# Side-chain preferences of a minibinder for an Enterococcus faecalis HNH protein

The surface covered by the binder consists of short strands and their neighbouring loops on an HNH endonuclease signature motif containing protein from Enterococcus faecalis. The 83-residue minibinder meets it with helices 2 and 3 and the loop between them. All structures and outcomes described here are computed predictions, plausible but untested by experiment.

Target sequence: MITQERLKELLEYNPETGQFTNKILRGRLKVGAFAGTLRSDGYIQIRLDKKAYYAQQLAFLYMTGKLPEEVDHINRVRSDNRWVNLRESNRQENSRNRKS

Starting binder: METPRERFYRLADEYERLLAEYRRQARTDEERDGVAAVENMIQQARAMVASPLTLDEGIEDALDAITKGMGKFKAAFEARQRQ

Computed backbone of the complex, before any changes:
Amino acid sequence: MITQERLKELLEYNPETGQFTNKILRGRLKVGAFAGTLRSDGYIQIRLDKKAYYAQQLAFLYMTGKLPEEVDHINRVRSDNRWVNLRESNRQENSRNRKS
Amino acid sequence: METPRERFYRLADEYERLLAEYRRQARTDEERDGVAAVENMIQQARAMVASPLTLDEGIEDALDAITKGMGKFKAAFEARQRQ
């Protein structure tokens, strides 16, 4: 799993916009280009060091130094990765928040 | 011939107009949440496309994502309305 230190070497996270940008040239991506791919299910996925991560997981690693098991989007919008919209969740919380 | 960026903006505008219509028809919080989710996907895609650093391939990927997201939303919304 990627470390906070490695993540901060590769990307800049803006907690007010929820966006990651590249700090270094990586493959075809220029410095300053937005990192990640918007998926049709709304999640943003970022590949780093041959592994795929959800952007909300990387936001927590960036801000807190720990990679959370699960991250909820408070407004339930998967592409909205602003820091204020993210919270760590647990198994019990997720069970209670499910809708049918 | 329309560039990828021009096509993105044209279709994004169209999807937003359609979503406004779906919002007027929405009867449940789940339906309204679905509209808001696709609207936000389009806003994130617009932010990506607005950067001059985004290559045509990235623009096409962003357009594909919102087009598929719109399609999935439409199918789910219309199925719920029939129930």
């Amino acid at each position: 799993m990627i470390t906070q230190e490695r993540l901060k070497e590769l990307l800049e996270y803006n907690p007010e916009t929820g966006q990651f940008t590249n700090k270094i040239l990586r493959g075809r991506l220029k410095v300053g280009a937005f990192a990640g791919t918007l998926r049709s299910d709304g999640y943003i996925q970022i590949r780093l060091d041959k592994k795929a991560y959800y952007a909300q997981q990387l936001a927590f690693l960036y801000m807190t130094g720990k990679l959370p098991e699960e991250v909820d989007h408070i407004n339930r919008v998967r592409s909205d990765n602003r820091w204020v919209n993210l919270r760590e969740s647990n198994r019990q919380e997720n069970s209670r928040n499910r809708k049918s | 011939m329309e560039t990828p960026r021009e096509r993105f903006y044209r279709l994004a505008d169209e999807y937003e107009r359609l979503l406004a219509e779906y919002r007027r028809q929405a009867r449940t919080d789940e339906e309204r949440d679905g509209v808001a989710a696709v609207e936000n996907m389009i806003q994130q895609a617009r932010a990506m496309v607005a950067s001059p650093l985004t290559l045509d391939e990235g623009i096409e990927d962003a357009l594909d994502a919102i087009t598929k997201g719109m399609g999935k939303f439409k199918a789910a919304f219309e199925a719920r309305q029939r129930q």

Each design introduces changes into the current lead, the best binder so far, and is judged against it.

## The strand surface and the helices facing it

Against the target, Gln44→Tyr, Ala47→Gln and Lys72→Arg make for a better predicted binder. Where Gln44 rests against target Ser79, the tyrosine reaches target Leu38 and Ile44, nonpolar partners suited to its ring. Gln47 adds a hydrogen bond to target Gln19, and Arg72 preserves one to target Ser40. Their contributions cannot be separated, and all three are carried forward.

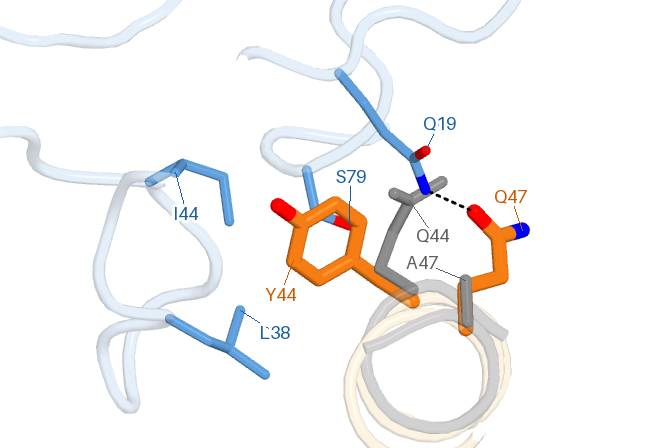
Gln44→Tyr and Ala47→Gln, with old side chains in gray, new ones in orange, and target Gln19, Leu38, Ile44 and Ser79 in blue. These views use one predicted model apiece and draw its polar contacts as dashes; the text follows the consensus of the predictions, so the two can differ.

Leu11→Gln, Gly58→Val and Thr67→Ser are predicted to make the design bind better. None of these positions contacts the target steadily, before or after, but binder Ile66 now meets target Leu38, suggesting an indirect effect on how helix 3 sits. These changes join the current lead.

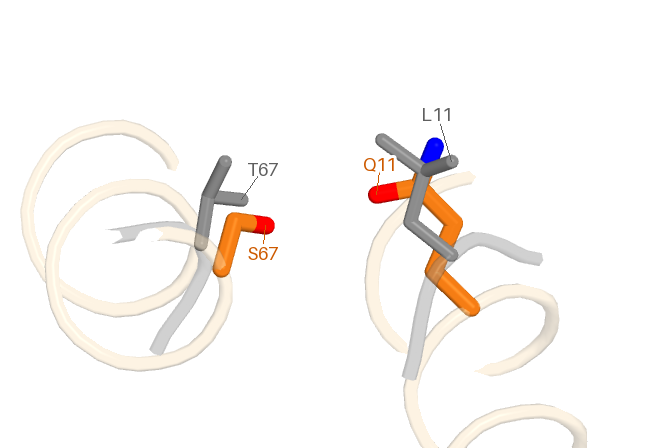
Leu11→Gln and Thr67→Ser, with no target residue near enough to draw.

Met41→Lys, Met48→Ser and Ile66→Ala amount to a large predicted setback. The original side chains together cover target Phe34, Leu38, Ser40 and Gly42; without them, the binder cannot be placed reliably. Substituting charged or small residues probably removes too much hydrophobic contact.

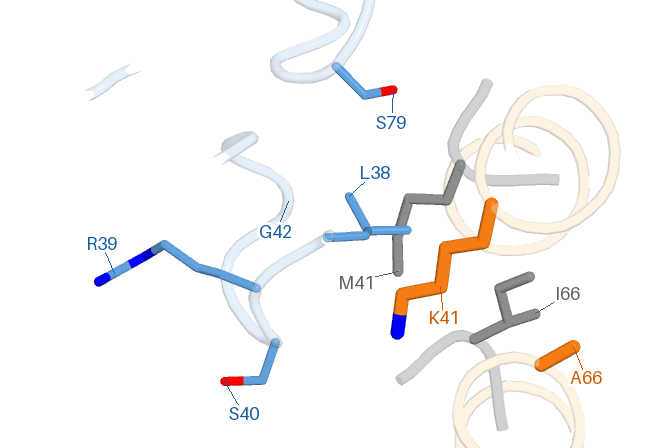
Met41→Lys and Ile66→Ala near target Leu38, Ser40 and Gly42.

Swapping in Ala45→Pro is expected to leave a much weaker binder. Proline makes fuller contact with target Leu38, but binder Met41 loses its backbone hydrogen bond to target Ser79, and binder Ile66 and Lys68 disengage. Lacking an amide hydrogen, proline probably distorts helix 2.

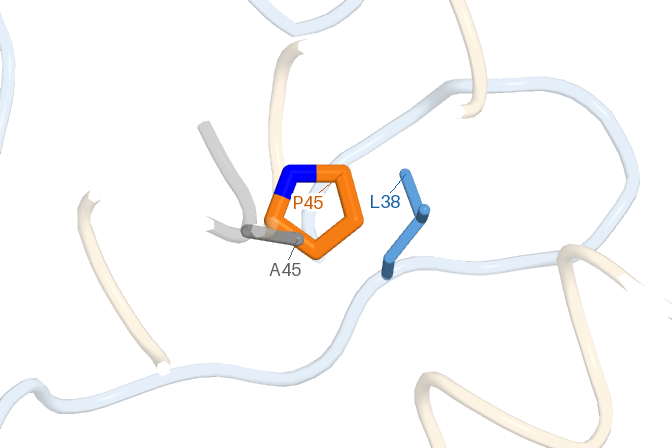
Ala45→Pro beside target Leu38.

Carrying Met48→Tyr, Leu53→Ile and Arg72→His, the modelled complex appears far less stable than the current lead's. Tyr48 retains target Phe34 and hydrogen-bonds to the backbone of target Gly36. However, Ile53 only skims target Gly32 and Ala33, where leucine sits firmly, and His72 loses arginine's hydrogen bond to target Ser40.

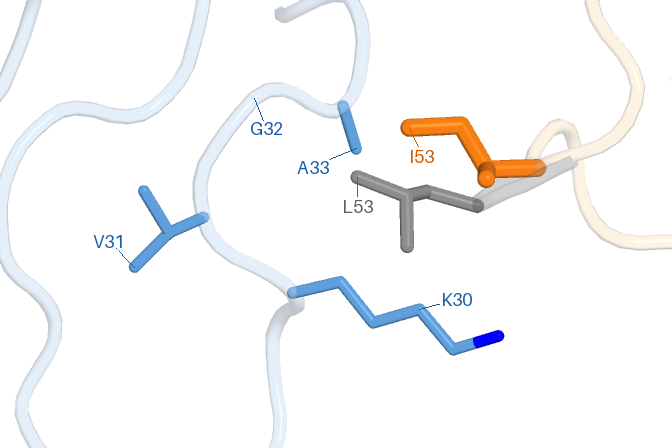
Leu53→Ile beside the target loop from Lys30 to Ala33.

## The target loop from Arg76 to Ser79

Ala36→Ser, Asn40→Tyr and Ala65→His bring a large computed loss in complex formation. Position 36 remains peripheral, while Tyr40 stays against target Val77 but forfeits asparagine's hydrogen bonds to target Ser79. His65 gains a bond to the backbone of target Leu38, though either new ring may crowd the interface.

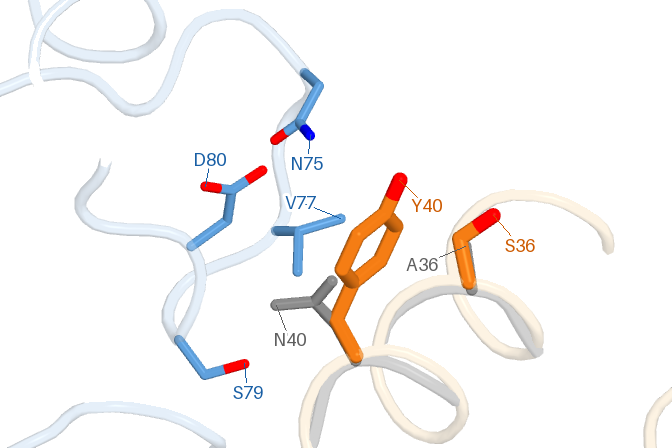
Asn40→Tyr and Ala36→Ser near target Val77 and Ser79.

Asp33→Thr, Ile66→Pro and Lys68→Arg make for a far worse predicted binder. Thr33 gains contact with target Arg76 and Arg68 keeps target Ser40, but Pro66 largely withdraws from target Leu38. Binder Met41 also loses contacts, suggesting that proline in helix 3 disturbs the wider fit.

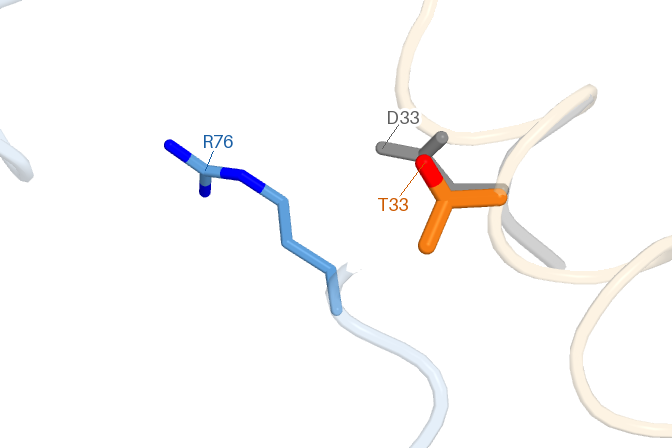
Asp33→Thr beside target Arg76.

Asn40→Gly is predicted to make the design bind far better. Glycine gives up asparagine's contact with target Val77 and its side-chain hydrogen bond to target Ser79, keeping the backbone bond. No new contact explains the gain, but removing the side chain may let helix 2 settle more comfortably against the loop. This design becomes the current lead.

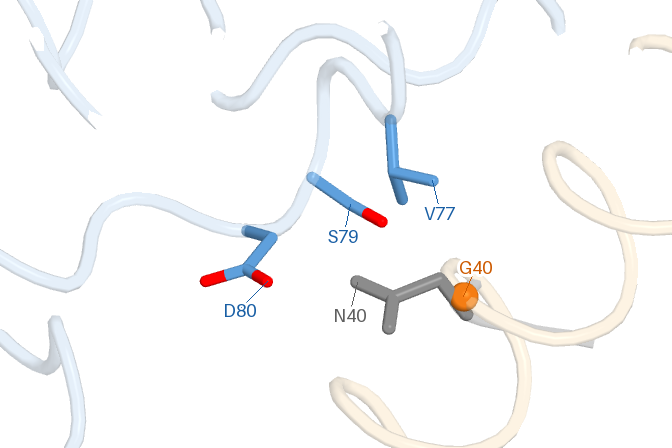
Asn40→Gly near target Val77, Ser79 and Asp80.

## Target Leu38, Ser40 and their surroundings

Ala62→Met is a neutral change in the predictions. Methionine rests on target Leu38, which alanine scarcely reaches, yet the added contact brings no evident benefit and is not retained.

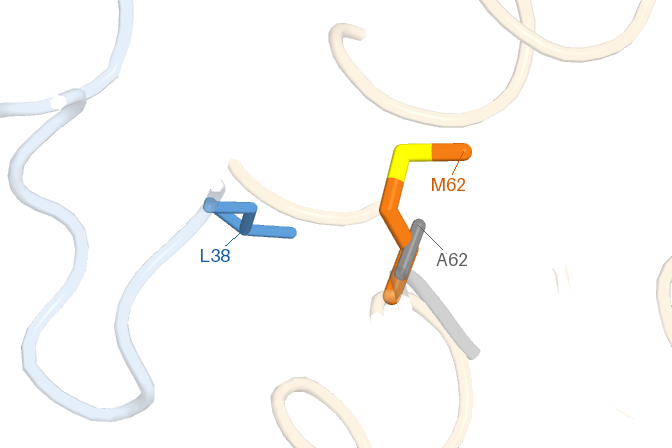
Ala62→Met beside target Leu38.

Introducing Met41→Ala, Tyr44→Ile and Lys68→Arg is expected to leave a much weaker binder. Alanine lacks methionine's reach to target Ser40 and Gly42. The new isoleucine touches target Ser79 instead of tyrosine's partners on the strands, and Arg68 only grazes target Ser40. The centre of the interface is probably left underfilled.

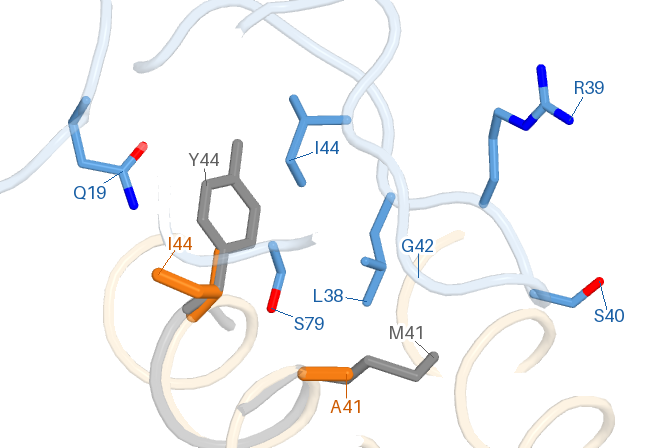
Met41→Ala and Tyr44→Ile near target Leu38, Ser40, Gly42, Ile44 and Ser79.

With Asp33→Glu, Tyr44→Phe and Arg72→Pro, the modelled complex appears less stable. Glu33 preserves the current lead's salt bridge to target Arg76, and Phe44 keeps tyrosine's partners. Pro72 is the likeliest cause, since it abandons target Ser40 and may strain helix 3.

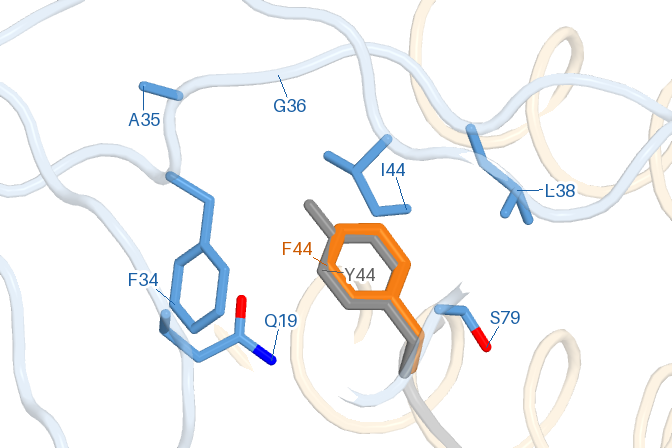
Tyr44→Phe near target Gln19, Leu38 and Ile44.

For Ala36→Pro, Leu53→Arg and Arg72→Phe, the computed consequence is a loss in binding. Arg53 keeps leucine's contacts and adds a hydrogen bond to the backbone of target Val31. That gain may be outweighed by Phe72, which cannot replace arginine's bond to target Ser40, or by a proline within helix 2.

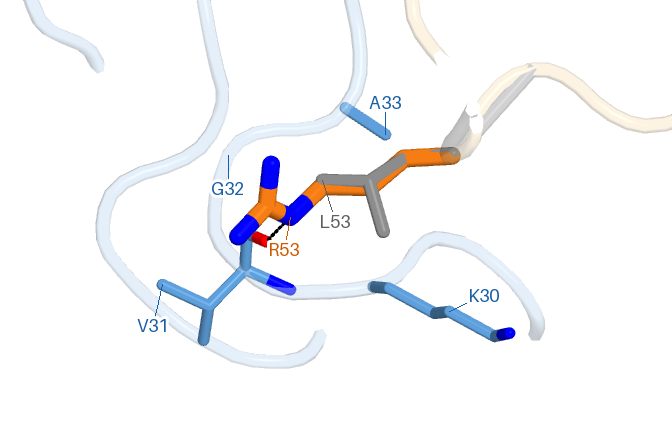
Leu53→Arg beside target Val31, Gly32 and Ala33.

Met41→Phe makes for a far worse predicted binder. The ring keeps target Leu38 but exchanges target Ser40 and Gly42 for Thr37 and Ile44, while binder Ala65 also leaves target Ser40. Methionine's slender, flexible chain seems to fit in a way that a rigid ring cannot.

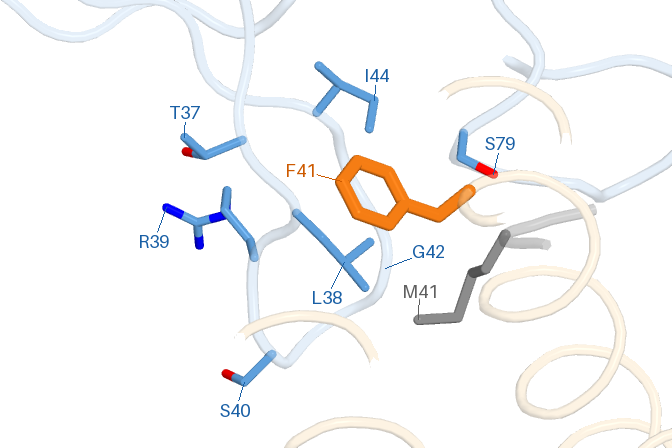
Met41→Phe among target Thr37, Leu38, Ser40, Gly42 and Ile44.

Tyr44→Asp is predicted to make the design bind far worse. Tyrosine spans target Gln19, Leu38 and Ile44, whereas the aspartate design has no dependable bound arrangement. A short, charged side chain is probably costly to bury against this largely nonpolar patch.

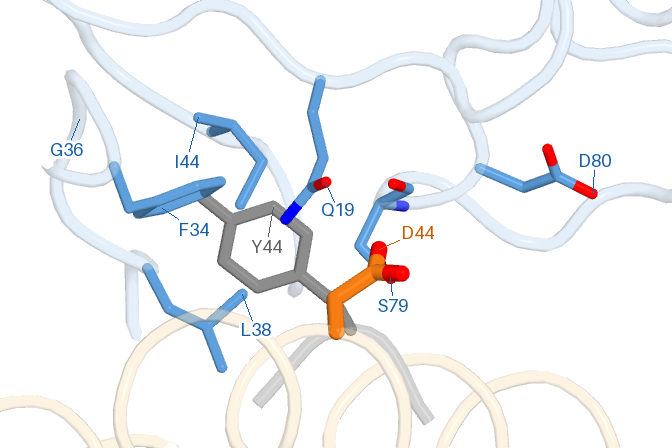
Tyr44→Asp near target Gln19, Leu38 and Ile44.

Ala65→Leu is a predicted setback. Leucine touches target Leu38, Arg39 and Ser40 just as alanine does, but other contacts lapse, including the salt bridge from binder Glu57 to target Arg28 and the contact of binder Ile66 with target Leu38. The extra bulk may lift helix 3 away.

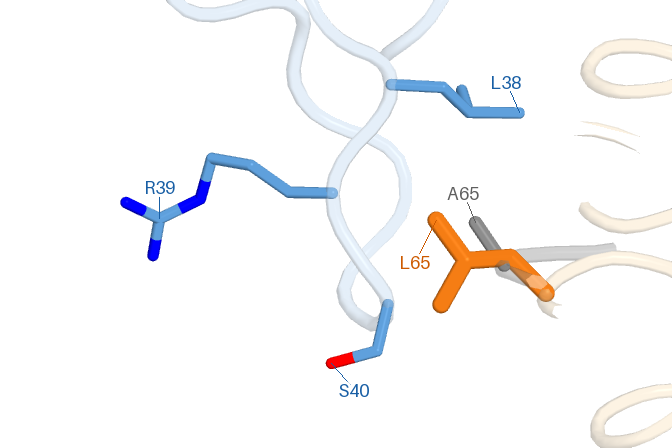
Ala65→Leu against target Leu38, Arg39 and Ser40.

## The flanking loops and the face of helix 3

Swapping in Gln47→Met, Ser51→Lys and Leu55→Ile is expected to leave a roughly equivalent binder. Met47 loses glutamine's hydrogen bond but still lies against target Gln19 and Phe34. Lys51 maintains contact with target Phe34, and position 55 remains marginal. This edge seems tolerant, and the current lead stands.

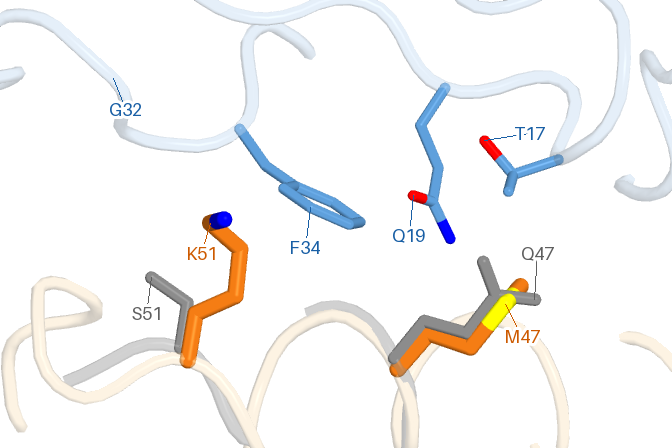
Gln47→Met and Ser51→Lys near target Gln19 and Phe34.

Carrying Gly40→Ala, Lys68→Glu and Arg72→Ala, the modelled complex appears far less stable. Ala40 meets target Val77, and the backbone bonds from binder positions 40 and 41 to target Ser79 disappear, suggesting that even a methyl group intrudes here. Glu68 still touches target Ser40, but Ala72 does not, so the cause may be shared.

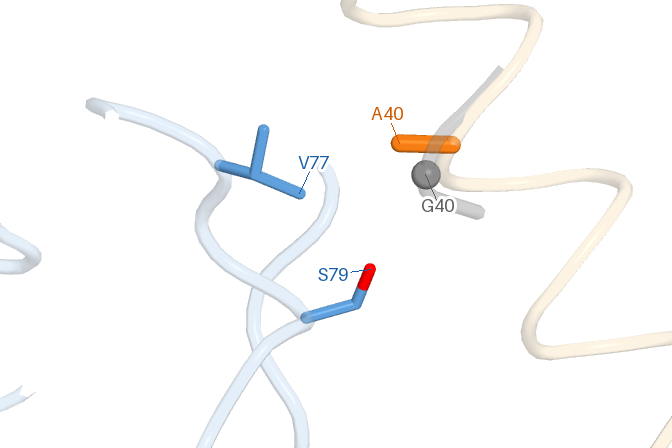
Gly40→Ala beside target Val77 and Ser79.

Glu57→Phe, Ala62→Phe and Ala65→Ile bring a large computed loss in complex formation. Phe57 lies against target Arg28 without glutamate's salt bridge. Phe62 gains contact with target Leu38, while Ile65 loses target Arg39 and Ser40. Binder Met41 also releases target Ser79, as though the added bulk displaces the helices.

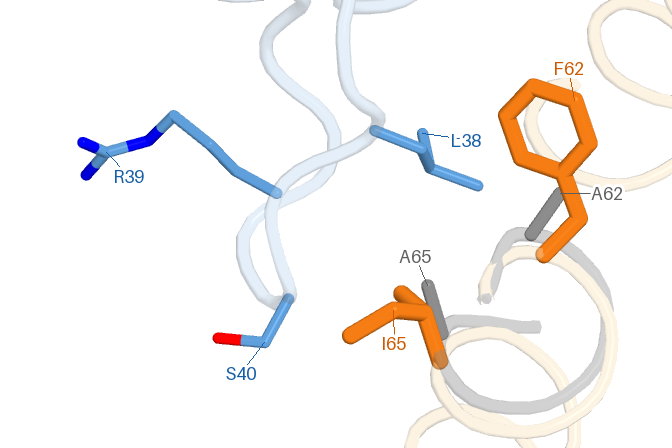
Ala65→Ile and Ala62→Phe near target Leu38, Arg39 and Ser40.

## The interface as a whole

The best design combines Leu11→Gln, Asn40→Gly, Gln44→Tyr, Ala47→Gln, Gly58→Val, Thr67→Ser and Lys72→Arg. It is predicted to bind far better than the starting binder, with a confidently modelled interface.

Final binder: METPRERFYRQADEYERLLAEYRRQARTDEERDGVAAVEGMIQYARQMVASPLTLDEVIEDALDAISKGMGRFKAAFEARQRQ

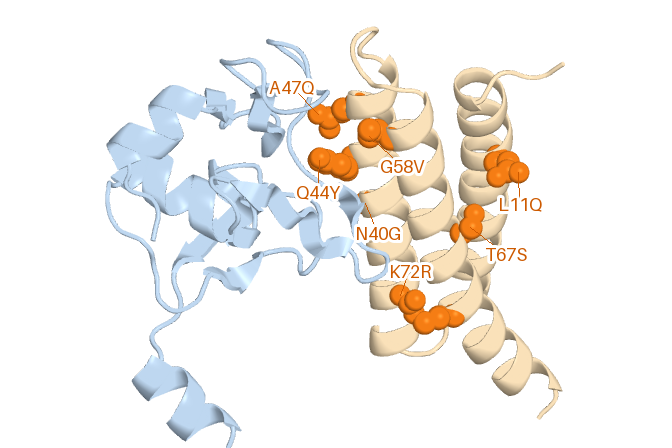
The final complex, with the target in pale blue, the binder in pale orange and side chains that differ from the start as orange spheres.

The predictions favor a closely fitted hydrophobic centre over target Leu38, with flexible methionine at binder position 41, an aromatic ring at 44 and isoleucine at 66. Beside it they favor small residues: glycine at 40, where the backbone bonds to target Ser79, and alanine at 65.

Around this centre, binder Gln47, Met48 and Ser51 cover target Phe34, with some latitude at 47 and 51, and binder Leu53 meets target Gly32 and Ala33. The favored polar contacts are a hydrogen bond from binder Arg72 to the backbone of target Ser40, and salt bridges from binder Asp33 and Glu57 to target Arg76 and Arg28, although none is tested alone. The predictions argue against proline within the helices, added bulk at 40 or 65, a rigid ring at 41, and charged or shortened side chains in the hydrophobic centre.